# Editing a minibinder against taurine dioxygenase

The target is the alpha-ketoglutarate-dependent taurine dioxygenase from Paenibacillus.

Target sequence: MDIDLNKLRDTGWIFLRGEKSLKQDNLLKLANTLGEPIPSRATGTLVDTLMPVDTKKARPNSLSALYGTGHFPLHTDTAYKKVPARYILLYAKQIEGEVQSTTLIDLEKIKFSQDLEERLDRCLYTIINSRHSFLATLRGYSNTHRKNWIRFDTSCMLATNKESTVTINELNESISKVTLDTINWTQGDILIIDNWRCLHGRGVANSSAKAVRVIERVTIQ

Starting binder sequence: MRFILFDVAVNPEKFDRRDPALFRHVKEVARELPRELDGDEDAEVEIRAADVDDGTVVLEVELVRRR

In silico complex, binder last:
Amino acid sequence: MDIDLNKLRDTGWIFLRGEKSLKQDNLLKLANTLGEPIPSRATGTLVDTLMPVDTKKARPNSLSALYGTGHFPLHTDTAYKKVPARYILLYAKQIEGEVQSTTLIDLEKIKFSQDLEERLDRCLYTIINSRHSFLATLRGYSNTHRKNWIRFDTSCMLATNKESTVTINELNESISKVTLDTINWTQGDILIIDNWRCLHGRGVANSSAKAVRVIERVTIQ
Amino acid sequence: MRFILFDVAVNPEKFDRRDPALFRHVKEVARELPRELDGDEDAEVEIRAADVDDGTVVLEVELVRRR
């Protein structure tokens, strides 16, 4: 299976058909072509298994605890890290019935005012991390890759003042005016997201409790 | 003695280390310092750049006693 790096660079994400019985070792090999797989949960595992859960069963302060089996707001993964992960690889291990879509938006396709652009680099947020908190701007920069990145996850970001609050609200408003891309999952599908430029979320599921949505995720630095 | 107050993850080419918002946060954190540091007029605030993974720079904001 070959990843079209040009398409990934052009669109910020790539969606492809995989094999219906792809194993975790194969996911890790594919992820290693993009970068280094890293743990994103305290368990230390490199491949996460994601399933919709009731809010009462969800881990406290997670997006699942806030939204349950409903839609998830647009966000970036690993926003609690000083440098967020570069890529996210998602694999549809098991899909039965009608399940939640994945929604995407590429922030590089949105024109922000010059004033908002400057505030992305300037306004400070307290980033809540279970080990310790730190301050950060919404936008950072990687010297190694010579690329900007965005962190955006309101579940772990606290505005430090009124200007920082307004900035988040303006960013949300700009995003709300853009048509989202939608991924409709079939078992075996693979989605790769440039987590430094794209936000992603989940649509609302219309399916009964009989639907099955098992997604495996590899977080890539 | 060196006491780390907090880290700041920013783009160092775009972020002004003299930003008043940063100093306001230093003052807020300073009110909650351990009692052993309370009333130390010789303590100074230092801001150091430190590299983190992938060559990204983090500013470390520290309280330093230079006696």

Every structure and change in binding described here is predicted, not measured.

## Round 1: tryptophan in place of Phe6, glutamine in place of His25

Problem: How does the binder fare with a larger ring in its first strand and an amide in its second helix?

Solution: The pair is predicted to be damaging. Binder Phe6 and His25 both rest against target Leu135, whereas the variant cannot be placed reliably on the target. The fit around that leucine may be disturbed, though either edit could be responsible. The starting design remains the baseline.

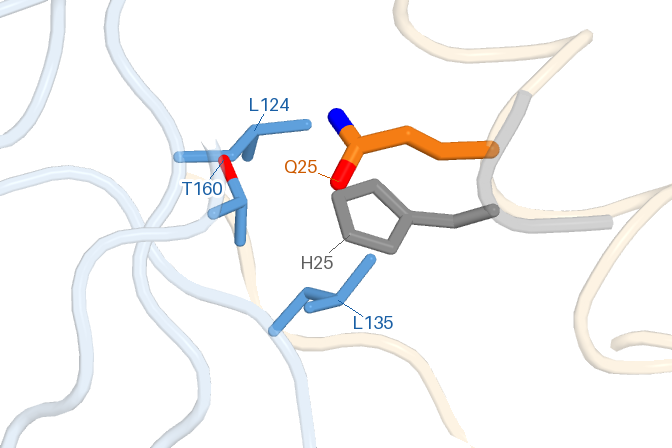
Glutamine (orange) in place of binder His25 (gray), overlaid on the baseline pose, with target Leu124, Leu135 and Thr160 (blue). Dashes in these pictures mark polar contacts in a single prediction; a bond that most other predictions lack is treated as absent in the text.

## Round 2: tryptophan in place of Phe6, methionine in place of Asp7

Problem: What if the same tryptophan comes with an uncharged neighbor in the binder's first strand?

Solution: This is also predicted to be damaging, and the baseline stays. Binder Asp7 forms a salt bridge with target Lys82 and a backbone hydrogen bond with target Leu135. Methionine cannot supply that charge, but without a trustworthy pose its effect cannot be separated from tryptophan's.

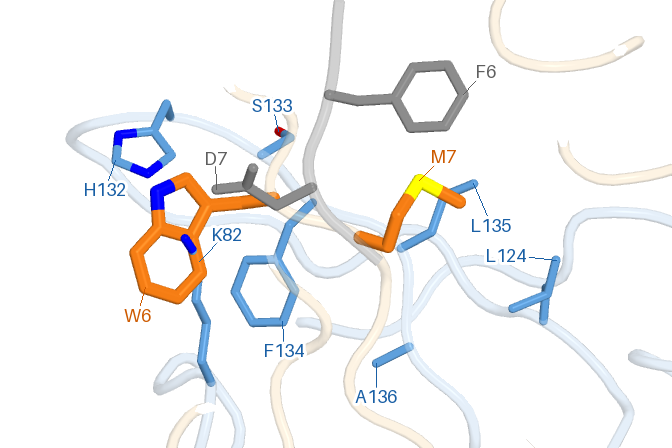
Tryptophan and methionine in place of binder Phe6 and Asp7, overlaid on the baseline pose near target Lys82, Phe134 and Leu135.

## Round 3: alanine in place of Asn11, tyrosine in place of Phe15

Problem: What comes of trimming a binder loop residue and adding a hydroxyl in the first helix?

Solution: The edits are predicted to be damaging and are dropped. In the baseline, binder Asn11 lies against target Tyr141, and binder Phe15 against target Leu124. The variant's placement is uncertain; alanine may offer too little surface, or the hydroxyl may sit poorly beside leucine.

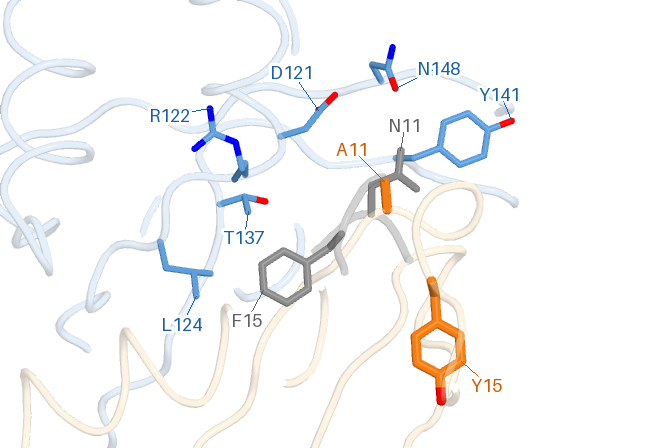
Alanine and tyrosine in place of binder Asn11 and Phe15, with target Arg122, Leu124 and Tyr141.

## Round 4: isoleucine in place of Val10, lysine in place of Phe15

Problem: How do a larger loop residue and a positive charge in the first helix affect the binder?

Solution: Their effect is predicted to be damaging, so neither is kept. Binder Val10 only grazes target Leu124 and Thr137, and no dependable pose emerges after editing. Both rounds replacing binder Phe15 fare worse, hinting that target Leu124 prefers a nonpolar partner, although neither isolates that edit.

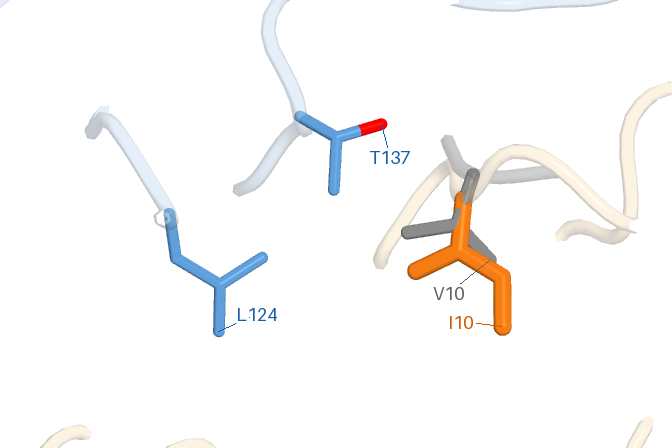
Isoleucine in place of binder Val10, with target Leu124 and Thr137.

## Round 5: leucine in place of Lys14, threonine in place of Val58

Problem: What happens when the binder's first helix loses a charge and its third strand gains a hydroxyl?

Solution: The combination is predicted to be strongly advantageous and becomes the baseline. Binder Lys14 leans on target Asp121, while leucine reaches target Arg122 as well, perhaps because it escapes repulsion by the arginine. Threonine turns binder Val58's faint contact with target Lys82 into a hydrogen bond.

The pose also shifts. Binder Asp19 gains a salt bridge to target Arg122, and binder Val8 meets target Leu124. Against this, binder Arg17 nears the like-charged target Arg122, binder Asp7 loses its salt bridge, and binder Asn11 leaves target Tyr141. Neither edit can take sole credit.

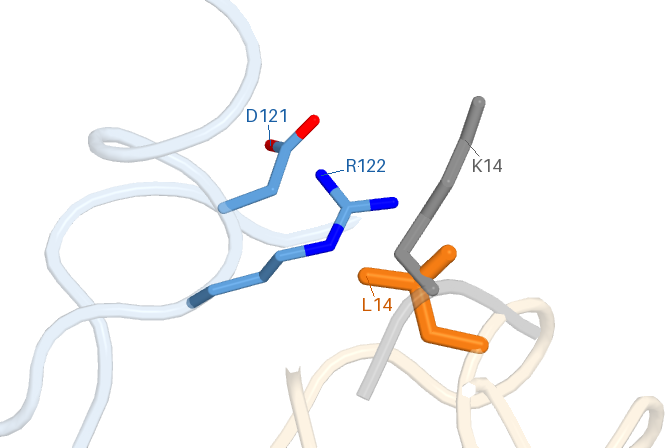
Leucine in place of binder Lys14, with target Asp121 and Arg122.

## Round 6: tyrosine in place of Glu13, valine in place of Gly55

Problem: What follows from a ring in the binder's first helix and a branched side chain at a loop glycine?

Solution: The result is predicted to be severely damaging, and the baseline stands. Binder Glu13 touches target Tyr141, but tyrosine finds no lasting partner. Binder Gly55's backbone hydrogen bond to target Trp149 gives way to valine packing against target Val83 and Ser142. Elsewhere, hydrophobic contacts with target Leu124 and Leu135 are lost. Valine may distort the loop, since neighboring binder Asp54 stops packing against target Ser142.

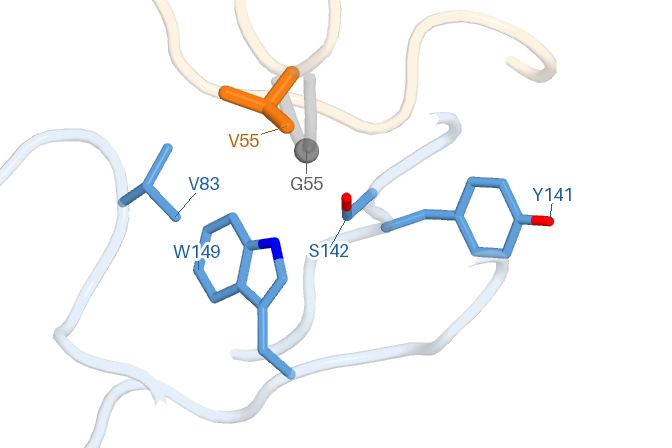
Valine in place of binder Gly55, with target Val83, Tyr141, Ser142 and Trp149.

## Round 7: methionine in place of Val10, valine in place of Pro34

Problem: How does the binder respond to a longer loop side chain and the removal of a second-helix proline?

Solution: These edits are predicted to be advantageous, and both enter the baseline. Binder Val10 brushes target Thr137; methionine also skims target Gly140, Tyr141 and Trp149. Binder position 34 has no stable contact before or after. Binder Asp7 regains its salt bridge with target Lys82, which binder Ala9 now touches too, while some packing with target Leu124 and Tyr141 disappears. The benefit may therefore be indirect, through how the first strand settles.

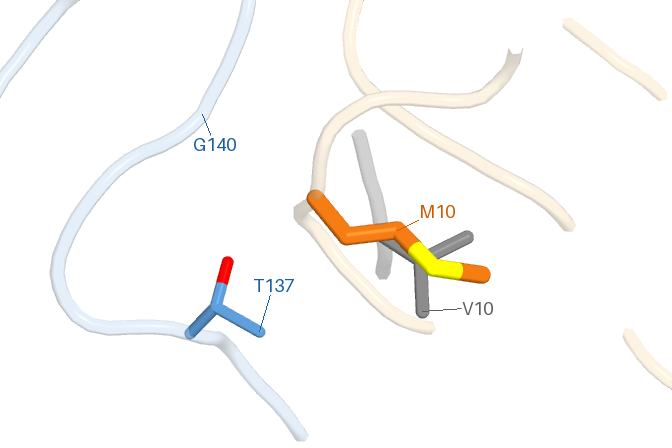
Methionine in place of binder Val10, with target Thr137 and Gly140.

## Round 8: glutamate in place of Leu22, asparagine in place of Asp54

Problem: What if the binder gains a negative charge in its second helix and loses one in a loop?

Solution: The exchange is predicted to be strongly damaging and is discarded. Binder Leu22 rests on target Arg122, yet glutamate, despite its complementary charge, holds no contact. Binder Leu14 and Asp19 lose that arginine too. Binder Asp54 hydrogen-bonds with target Ser142, Asn143 and Thr144, whereas asparagine retains only Thr144. A carboxylate probably suits these donors better, although either site could explain the decline.

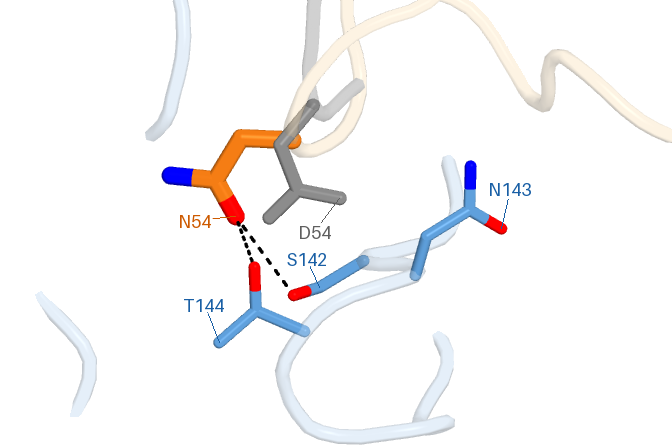
Asparagine in place of binder Asp54, with target Ser142, Asn143 and Thr144.

## Round 9: glutamate in place of both Asp7 and Asp19

Problem: Does it matter if these acids, in the binder's first strand and a loop, grow longer?

Solution: Lengthening them is predicted to be damaging, so the aspartates stay. Binder Glu7 preserves the links to target Lys82 and Leu135 and adds a hydrogen bond to target His132. Binder Glu19, however, loses the salt bridge with target Arg122, and binder Arg24 loses its own with target Glu163. Reach seems to matter alongside charge.

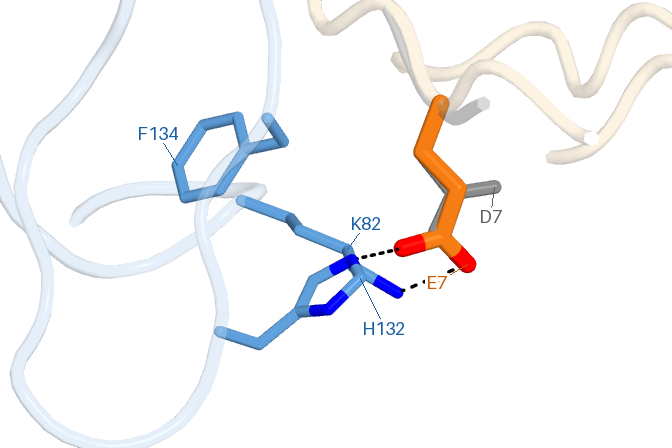
Glutamate in place of binder Asp7, with target Lys82, His132 and Phe134.

## Round 10: serine in place of His25, aspartate in place of Glu28

Problem: What do shorter side chains do in the binder's second helix?

Solution: They are predicted to be tolerated, with essentially no change, and the baseline is retained. Binder His25 nestles against target Arg122, Cys123 and Leu124 and hydrogen-bonds to target Asn161 and Glu163. Serine keeps the Leu124 contact and bonds to the Arg122 backbone. Aspartate gives up binder Glu28's hydrogen bond to target Asn161. The lost polar contacts may contribute little, or serine's new bond may compensate.

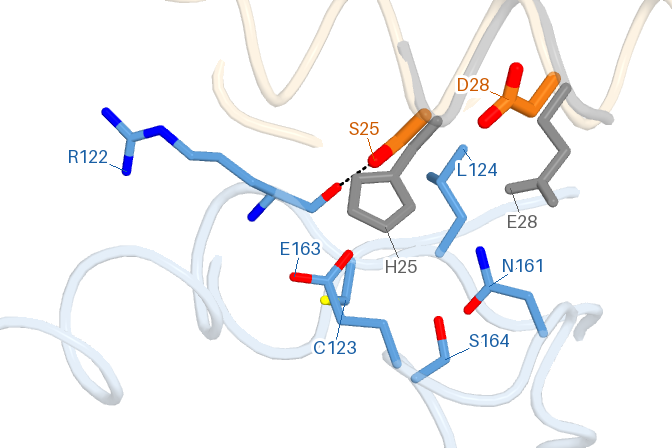
Serine and aspartate in place of binder His25 and Glu28, with target Arg122, Leu124, Asn161 and Glu163.

## Round 11: asparagine in place of Glu13, lysine in place of Asp19

Problem: How does the binder fare with a first-helix charge removed and a loop charge reversed?

Solution: This variant is predicted to be severely damaging and is set aside. Asparagine turns binder Glu13's glancing contact with target Asn143 into a hydrogen bond. Lysine forfeits binder Asp19's salt bridge to target Arg122. Glutamate loses the same bridge, suggesting that this site favors both aspartate's charge and its length.

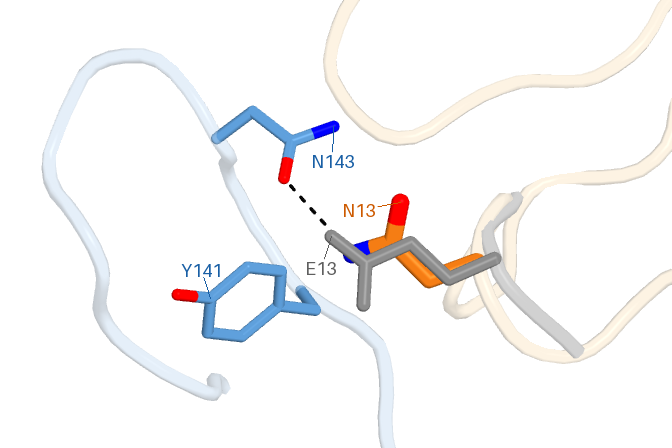
Asparagine in place of binder Glu13, with target Tyr141 and Asn143.

## Round 12: methionine in place of Val8, glutamate in place of Met10

Problem: What results from a flexible side chain in the binder's first strand and an acid just beyond it?

Solution: Together they are predicted to be strongly damaging, leaving the baseline unchanged. Binder Val8 sits against target Leu135, and binder Met10 lies lightly near target Thr137 and Trp149. The variant has no credible pose. Losing a strand-favoring valine or partly burying a charge could be responsible.

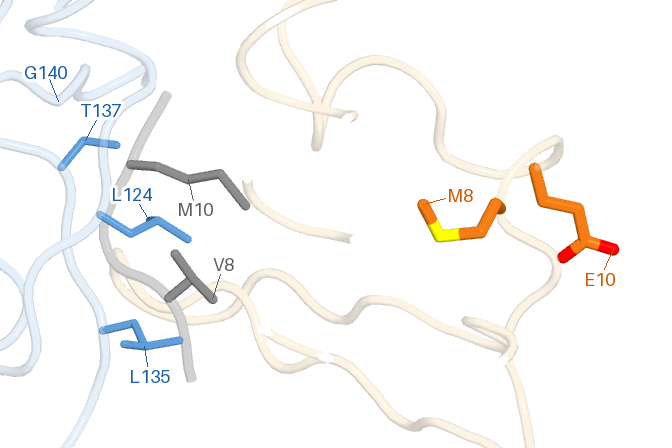
Methionine and glutamate in place of binder Val8 and Met10, overlaid on the baseline pose near target Leu124, Leu135, Thr137 and Gly140.

## Round 13: tyrosine in place of Ala21, aspartate in place of Val29

Problem: What happens when the binder's second helix gains a ring and an acid?

Solution: The outcome is predicted to be damaging, and neither edit carries forward. Binder Ala21 hardly reaches target Arg122, while tyrosine presses against target Arg122 and Cys123 and hydrogen-bonds to target Glu163. However, binder Arg24 and His25 lose contacts in that same patch. Aspartate keeps binder Val29's neighbors, target Leu135 and Thr160, plausibly paying a price for holding a charge against leucine.

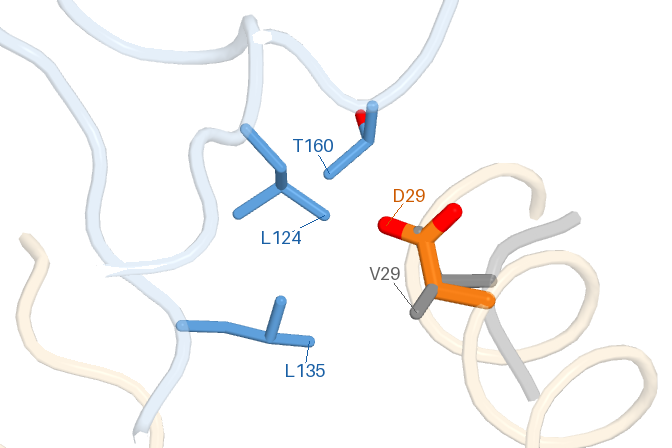
Aspartate in place of binder Val29, with target Leu124, Leu135 and Thr160.

## Round 14: glutamine in place of Val8, tyrosine in place of Gly55

Problem: How do a polar first-strand residue and an aromatic loop residue affect the binder?

Solution: They are predicted to be severely damaging, so the baseline holds. No reliable pose is available to show why. Glutamine may suit target Leu135 less than binder Val8 does, and tyrosine may crowd target Val83, Tyr141 and Trp149, which binder Gly55 merely skirts.

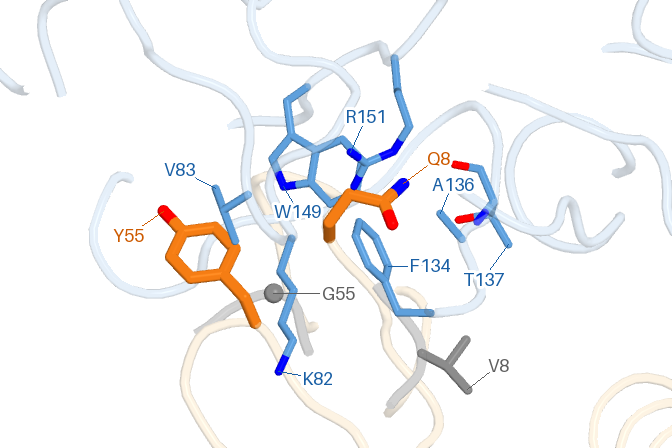
Glutamine and tyrosine in place of binder Val8 and Gly55, overlaid on the baseline pose near target Lys82, Val83 and Trp149.

## Round 15: glutamate in place of Ala9, tyrosine in place of Glu28

Problem: What if the binder's first strand gains an acid while its second helix trades one for a ring?

Solution: The change is predicted to be strongly damaging and is not adopted. Binder Ala9 tucks among target Lys82, Phe134, Ala136 and Trp149, its backbone bonded to target Leu135 and Thr137. Binder Glu28 bonds to target Asn161. The variant cannot be positioned with confidence; glutamate probably overfills alanine's niche, though tyrosine may contribute.

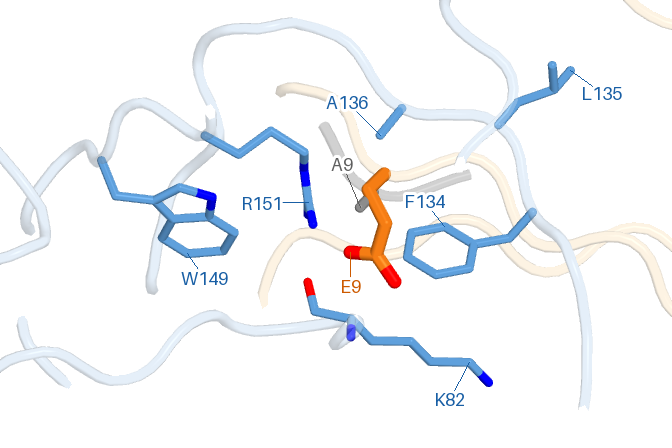
Glutamate in place of binder Ala9, with target Lys82, Phe134, Ala136 and Trp149.

## The final design and what the target favors

The best design comes from round 7 and is predicted to bind far better than the start. It carries methionine in place of Val10, leucine in place of Lys14, valine in place of Pro34 and threonine in place of Val58.

Final binder sequence: MRFILFDVAMNPELFDRRDPALFRHVKEVARELVRELDGDEDAEVEIRAADVDDGTVTLEVELVRRR

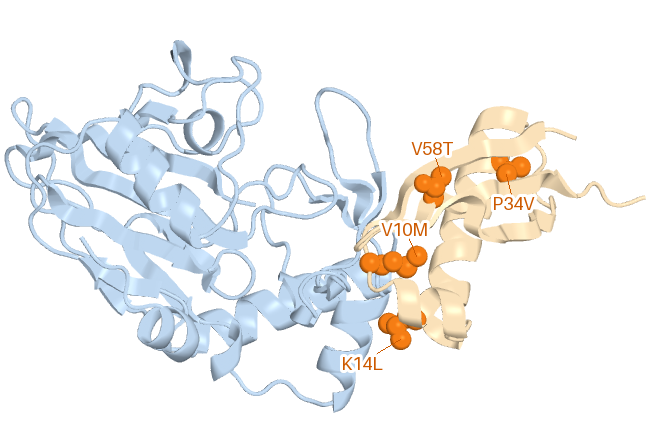
The final complex, with the target pale blue, the binder pale orange and side chains that differ from the start as orange spheres.

Because the edits come in pairs, preferences at single positions are inferences. The predictions favor a binder strand whose backbone pairs with target Leu135 and Thr137, with a small residue at binder position 9 and an acid at position 7 facing target Lys82. Nonpolar binder Phe6, Val8 and Val29 cover target Leu135.

Around target Arg122, they favor binder leucines at positions 14 and 22 and a short acid at 19. The target stretch from Ser142 to Thr144 suits binder Asp54, with glycine beside it. Binder positions 25 and 28 accept shorter polar residues together.

The predictions argue against bulk at binder positions 9 and 55, charges at the nonpolar contacts, and new contacts gained at the expense of the grip on target Arg122.